The binder covers a stretch of β-strand surface, and the helices beside it, on a PepSY domain-containing protein from Hyphomicrobiales. This surface combines hydrophobic side chains and exposed backbone with polar and positively charged residues.

The target sequence, which may be a single domain of the protein: MMALILALPIGGGVSEVQAQSCLSNSQASAVVRSGKARSLAQVKSQALRGGGKIVGAKLCRRGNGYVYVISVKVNNMVKNVTVNAS

The starting design, a 92-residue minibinder: NEEEEDKKLLAELTRLFNAAKKILGEEAAKEFVKDFEKFVEKVEKKGSKEFRSDIEFFRKQVKKLERLLNRGGSKEDIEFKFEVLHLVLSTI

Predicted structure:
């Protein structure tokens, strides 16, 4: 029913929980080339503040901007670090 | 021995990265390949044991890259892959 789809709250003055959808590699490259997001090189120092080794990264939309979700290996465990890419 | 096998792997990785660079049109991957060659020099100087986990990471990524190259993966997919690999390399 179309009405049920439209039953989601339209939060004019209330913030929704920001959705995070991650881009394909080709989409991420295009976003960075267009200047809409910072390159991985530009966010490197933020990504490494907790130490460890980076083992992966992806660019994801968050709200009106972008973030990198960076996988960092620390003591044989992998954790995700989110870094603003806008 | 393990040292020689690690060195052979690094040479093969360098060859494969140069092949992928040609697909990208060189500019996007040129700095990565230059920095990877510096990493290879560092391994030669200090020995491969210190870097074995890093070498293993690159070995696994090369398999993924080979699949992209063999299937004619898009230039953009390969380009972003190099950006991630370059970021990883910079932590070493």
């Amino acid at each position: 029913m179309m009405a049920l789809i439209l039953a989601l709250p339209i939060g004019g003055g209330v913030s929704e929980v920001q959705a995070q959808s991650c881009l394909s590699n080709s989409q991420a490259s295009a976003v960075v080339r267009s200047g809409k997001a910072r390159s991985l090189a530009q966010v490197k120092s933020q990504a490494l503040r907790g130490g460890g080794k980076i083992v992966g990264a992806k660019l994801c939309r968050r709200g009106n901007g972008y973030v990198y979700v960076i996988s960092v290996k620390v003591n044989n465990m992998v954790k995700n670090v989110t870094v603003n890419a806008s | 021995n393990e040292e020689e096998e690690d060195k052979k792997l690094l040479a093969e990785l360098t060859r494969l990265f140069n092949a992928a660079k040609k697909i990208l049109g060189e500019e996007a991957a040129k700095e990565f390949v230059k920095d990877f060659e510096k990493f290879v020099e560092k391994v030669e100087k200090k020995g491969s044991k210190e870097f074995r986990s890093d070498i293993e990471f690159f070995r696994k990524q090369v398999k993924k890259l080979e699949r992209l190259l063999n299937r004619g993966g898009s230039k953009e997919d390969i380009e972003f892959k190099f950006e991630v690999l370059h970021l990883v390399l910079s932590t070493i």

Every structure and outcome here is computed rather than measured, with effects on binding inferred from the interfaces of modelled complexes.

Binder helix 4 supplies most of the starting interface. Its E76, D77 and E79 meet the target helix bearing N25, S26, S29 and R33, and its F80 lies against target N25, A28, L40 and K58. Farther along, binder V84, L87, V88 and T91 follow the target strand from I54 to A57. From helix 3, binder D54 pairs with target K53 and F57 rests on target V55. Each design in this ranked series is made from the baseline, meaning the best design so far, and compared with it.

How does the starting design respond to F80Q+V84M, both in binder helix 4?

Result: Computed binding goes down, and the baseline stands. Before the changes, binder F80 fills the space beside target A28 and L40, while V84 lies on target G56 and A57. The variant cannot be placed reliably on the target, so its contacts are unknown. Losing an aromatic ring or crowding the strand with methionine could each be responsible.

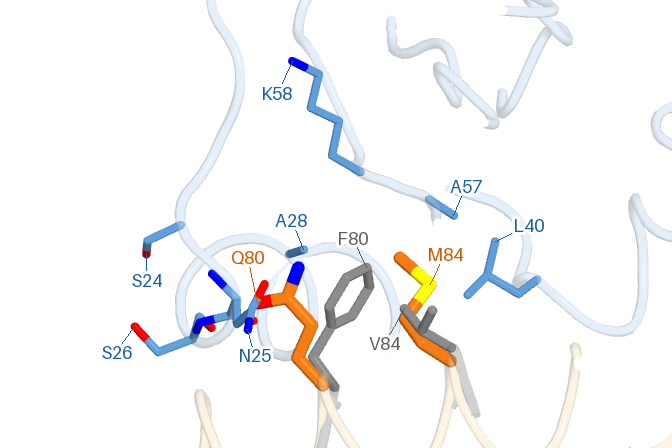
F80Q+V84M laid onto the earlier pose near target N25, A28, L40 and A57, with old side chains gray, new ones orange and target residues blue. Here and below, any dashes link polar atoms that lie close in one sampled model; the text counts only contacts that most of the models share.

What does K81Q, in helix 4, do?

Result: The change is predicted to be strongly advantageous, and it enters the baseline. Binder K81 has no consistent target contact, and Q81 only grazes target N25. Elsewhere, binder S53 gains a hydrogen bond and D54 a salt bridge to target K73, and D54 settles against target K53, while F80 leaves target K58 and V84 eases off target G56. Removing a positive charge may suit this lysine-bearing surface, since the glutamine's own contact seems too slight to explain the gain.

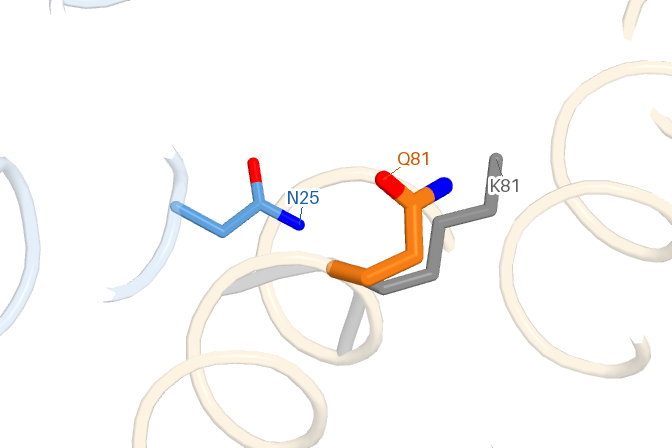
K81Q beside target N25.

How does the design fare with V88W, farther along helix 4?

Result: Computed binding goes down sharply, so valine stays. Binder V88 sits on target I54 and V55, whereas the tryptophan design has no dependable bound arrangement. The helix probably runs too close to the strand here to accommodate a large double ring.

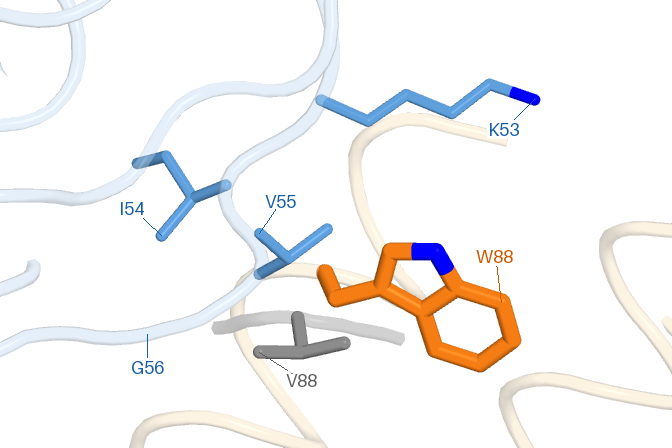
V88W with target K53, I54, V55 and G56.

What follows from D77Y, early in helix 4?

Result: It is predicted to be very damaging and is set aside. Binder D77 contacts and hydrogen-bonds to target N25 and S26, including the S26 backbone. Y77 keeps only packing against N25. Binder Q81 gains a hydrogen bond to that residue, but S53 and D54 lose their links to target K73. A short carboxylate is well suited to accepting hydrogen bonds at the start of a target helix, a job that tyrosine apparently cannot take over.

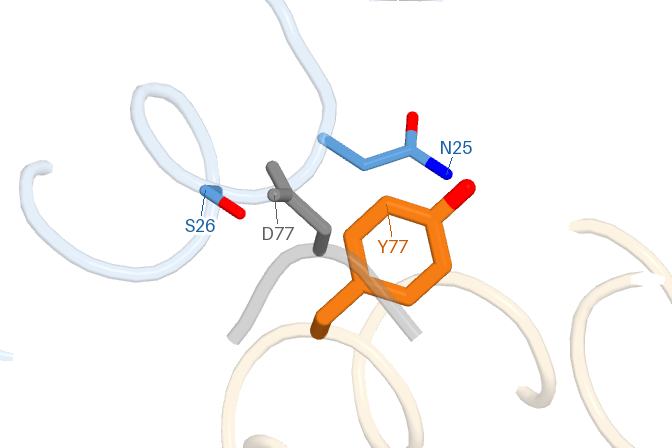
D77Y next to target N25 and S26.

What is the effect of reversing a charge on helix 4 with E83K?

Result: The change is predicted to be tolerated, with binding about level, and the baseline keeps E83. Either side chain only brushes target L40. With no charged partner in contact, the sign of the charge seems to matter little at this position.

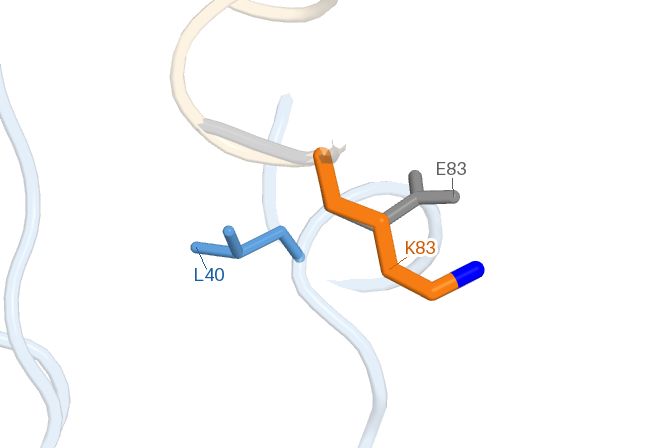
E83K near target L40.

What happens with Q61S+T91Q, in helices 3 and 4 respectively?

Result: Computed binding falls a long way, and neither change is kept. Binder Q61 hydrogen-bonds to the backbone of target V55, which the shorter serine does not reach. Q91 preserves threonine's packing on target K53 and I54 and its bond to the I54 backbone, and adds a backbone hydrogen bond to K53. However, binder F80, V88 and S90 lose contacts with target L40, I54 and K44 respectively. This suggests that helix 4 sits less well, though the cost cannot be assigned to either change.

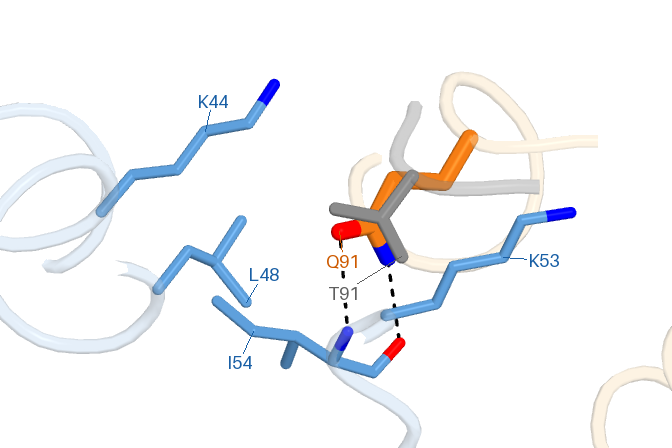
T91Q among target K44, L48, K53 and I54.

And what about T91S on its own?

Result: This is predicted to be severely damaging, so threonine remains. Binder S91 still touches target K53 and I54 and bonds to the I54 backbone, so its own contacts do not explain the drop. Elsewhere, some packing is gained, but binder D54 loses its salt bridge to target K73, F57 leaves target V78, and D77 loses its backbone bond to target N25. Threonine's methyl group may help set the angle of the whole binder.

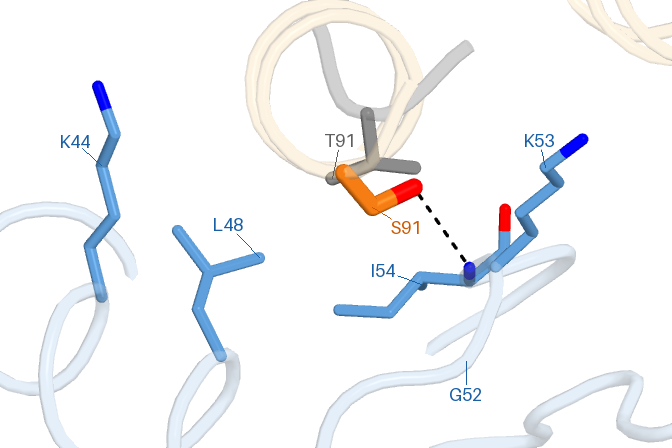
T91S with target K44, L48, G52, K53 and I54.

How does F80G, in helix 4, compare with the baseline?

Result: Computed binding goes down steeply, and F80 is retained. In the baseline, its ring nestles among target N25, A28, L40 and Y68. With glycine, no trustworthy complex emerges. Removing the side chain probably leaves a hydrophobic gap, and glycine may also loosen the helix.

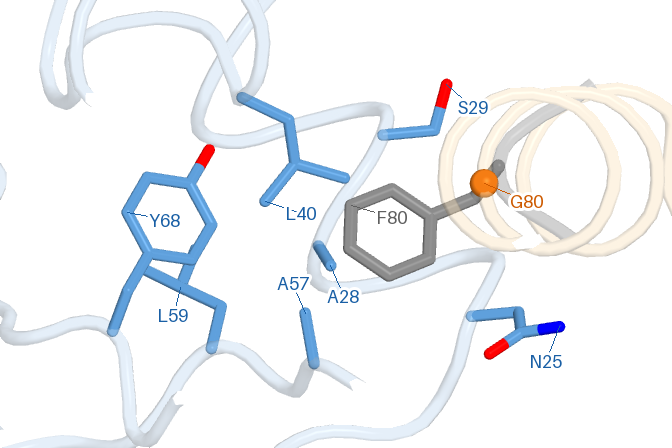
F80G laid onto the earlier pose, with target N25, A28, L40 and Y68.

What does T91I do near the end of helix 4?

Result: The prediction is that it is highly damaging, and the baseline is unchanged. Binder T91 packs against target K53 and I54 and bonds to the I54 backbone, while the isoleucine design has no convincing placement. Isoleucine keeps the branched shape but lacks the hydroxyl. Taken with the serine design, this suggests that the site favors both threonine's shape and its hydrogen bonding.

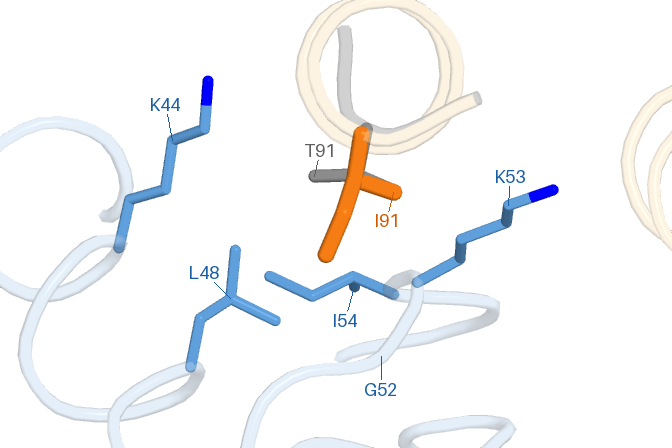
T91I laid onto the earlier pose, near target K44, L48, K53 and I54.

What comes of F57L, in helix 3?

Result: There is a large drop in computed binding, so the change is left out. Binder F57 spans target V55, K73 and V78. Leucine reaches V55 and K73 but misses V78, and the salt bridge from binder D54 to target K73 disappears. The broad ring may both cover this patch and hold the lysine in position for pairing.

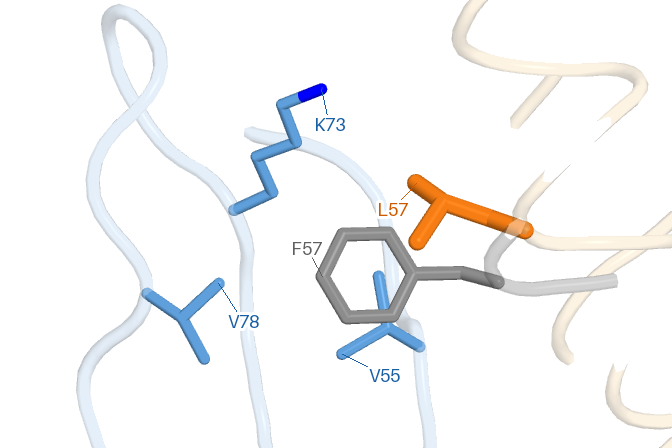
F57L facing target V55, K73 and V78.

How does the middle of helix 4 respond to V84R?

Result: Arginine is predicted to be tolerated, with no clear gain, and V84 stays. The valine only skims target L40, G56 and A57, whereas R84 hydrogen-bonds to target N25 and the A57 backbone. Meanwhile, binder Q61 loses its bond to target V55, and E79 its salt bridge to target R33. The gains and losses plausibly cancel.

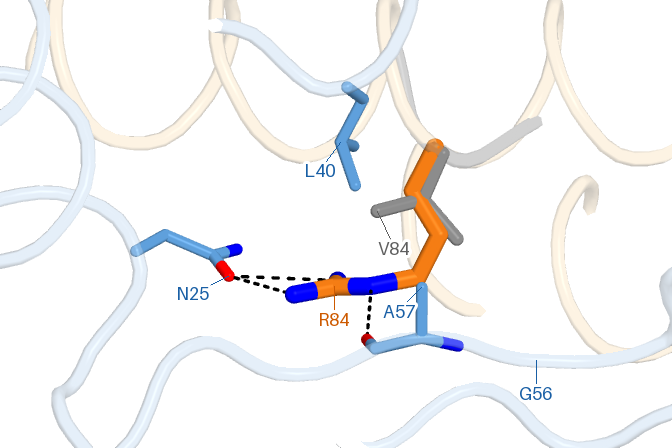
V84R with target N25, L40, G56 and A57.

What is the outcome of F57I+L87F, in helices 3 and 4?

Result: Computed binding goes down substantially, and the pair is discarded. Binder I57 holds target V55 but gives up K73 and V78, and binder S53 and D54 lose their bonds to K73. F87 adds target A57 and I70 to leucine's contacts with L40, K44 and I54, while binder F80 parts from L40. The losses around position 57 echo F57L, but the bulkier residue at 87 may also contribute.

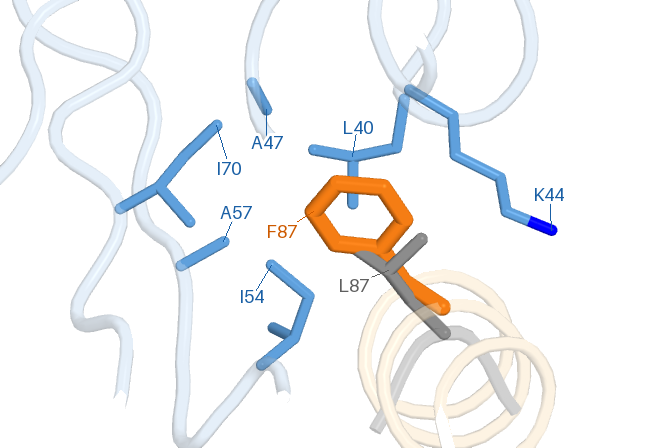
L87F among target L40, K44, I54, A57 and I70.

How does E79V+T91M, toward opposite ends of helix 4, turn out?

Result: The pair is predicted to be badly damaging and is not carried forward. In the baseline, binder E79 hydrogen-bonds to target S29 and pairs with target R33, while T91 bonds to the target I54 backbone. The variant's position on the target is uncertain. Neither hydrophobic side chain can supply those polar links, so either change could be at fault.

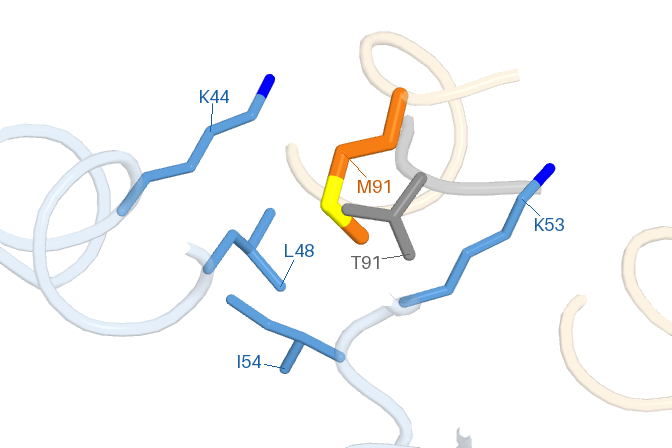
T91M near target K44, L48, K53 and I54.

What happens with L68V+L87A, in helices 3 and 4?

Result: Computed binding goes up, and both changes join K81Q in the baseline. Binder position 68 makes only glancing contact with target N25, before and after. A87 still meets target L40 and I54 but no longer K44. Binder E50 gains a salt bridge to target K53, while F80 loses contact with target L40. Smaller side chains may let the helices settle more favorably, although neither change can be credited alone.

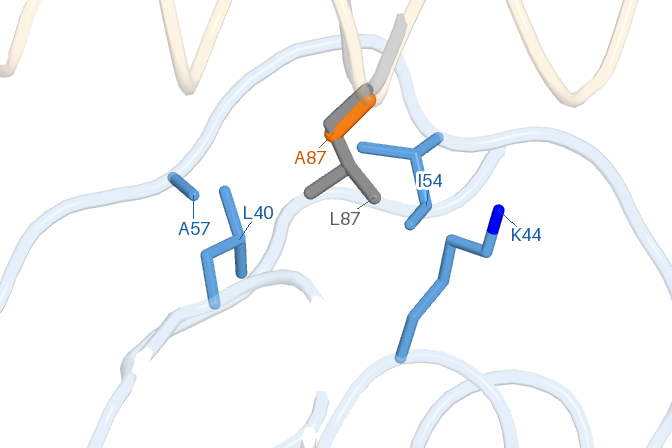
L87A with target L40, K44, I54 and A57.

How does this baseline respond to F57W+V88F, in helices 3 and 4?

Result: The combination is predicted to be strongly damaging, and it is dropped. Binder W57 packs against target V55 and bonds to its backbone, but loses phenylalanine's contacts with K73 and V78. Like valine, F88 touches target I54 and V55. Despite some added packing elsewhere, the salt bridges from binder E50 to target K53 and binder D54 to target K73 vanish, as does Q61's bond to target V55. Extra bulk at either site may displace helix 3.

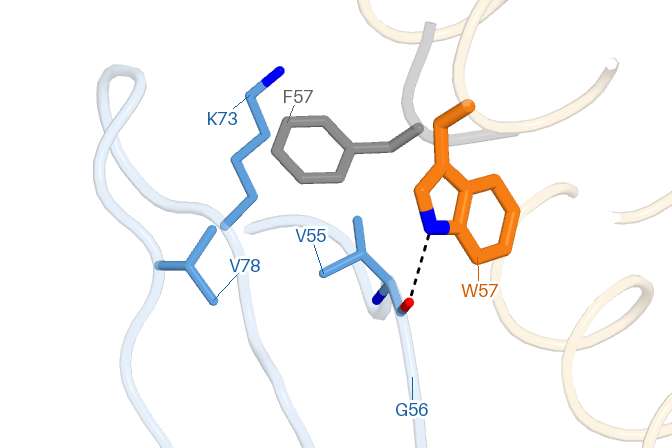
F57W beside target V55, G56, K73 and V78.

What is the effect of H86K, in helix 4?

Result: Computed binding goes down markedly, so H86 stays. Neither residue has a lasting contact with the target, yet binder E50 loses its salt bridge to target K53. Direct contacts do not explain so large an effect. Added positive charge or altered packing within the binder might, though the tolerance of E83K and V84R shows that any charge penalty depends on position.

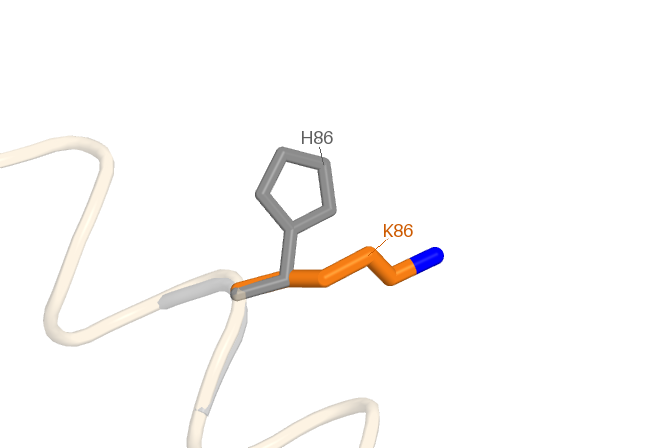
H86K, with no target residue close enough to be drawn.

What if helix 2 changes as well, giving E26R+H86K?

Result: This too is predicted to be very damaging, and the baseline holds. Neither position engages the target consistently, before or after, and the bridge from binder E50 to target K53 is again lost. Because H86K alone causes a large drop, all that can be said of E26R is that it does not rescue the design.

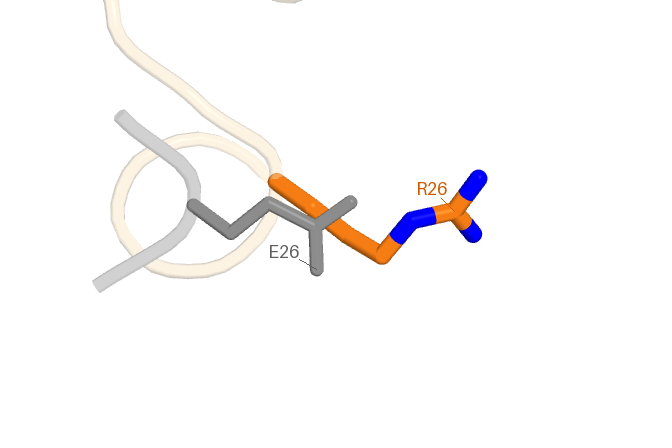
E26R, with no target residue near enough to appear.

How does E50A, in helix 3, fare?

Result: Computed binding goes down, and E50 is kept. The glutamate forms a salt bridge with target K53, whereas alanine has no regular target contact. New packing of binder F80 on target L59 and E83 on target L40 apparently fails to compensate, suggesting that the charge pair is useful.

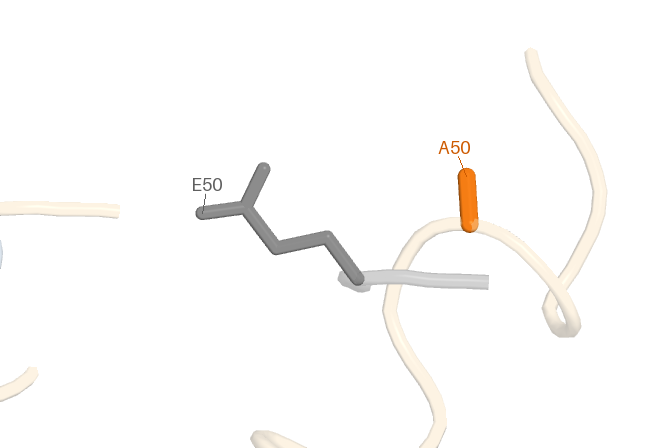
E50A, with the old binder laid onto the new pose and no target residue close enough to be drawn.

The best design overall carries L68V+K81Q+L87A. It is predicted to bind far better than the start, and its interface is modelled with confidence.

Its sequence: NEEEEDKKLLAELTRLFNAAKKILGEEAAKEFVKDFEKFVEKVEKKGSKEFRSDIEFFRKQVKKLERVLNRGGSKEDIEFQFEVLHAVLSTI

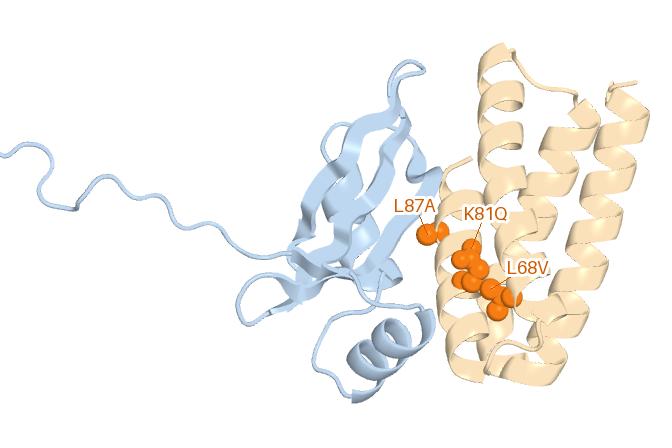
The whole final complex, with the target pale blue, the binder pale orange and the side chains changed by L68V+K81Q+L87A as orange spheres.

For this target, the predictions favor closely fitted hydrophobic contacts: phenylalanine at binder position 80 against target A28 and Y68, phenylalanine at 57 across target V55, K73 and V78, and a compact valine at 88 on target I54 and V55. Threonine at 91 adds both packing and a hydrogen bond to the strand backbone. Alanine at 87 and valine at 68 are favored as a pair.

Around these contacts, the predictions favor acidic and neutral polar side chains. Binder E50 and D54 pair with target K53, D54 also with K73, and E76 and E79 with target R33. Aspartate suits position 77 beside target N25 and S26, and glutamine is much preferred to lysine at 81. Positions 83 and 84 allow some latitude. The changes to avoid are replacing either phenylalanine or T91, putting a bulky aromatic residue at 77 or 88, removing the acid at 50, and placing lysine at 81 or 86.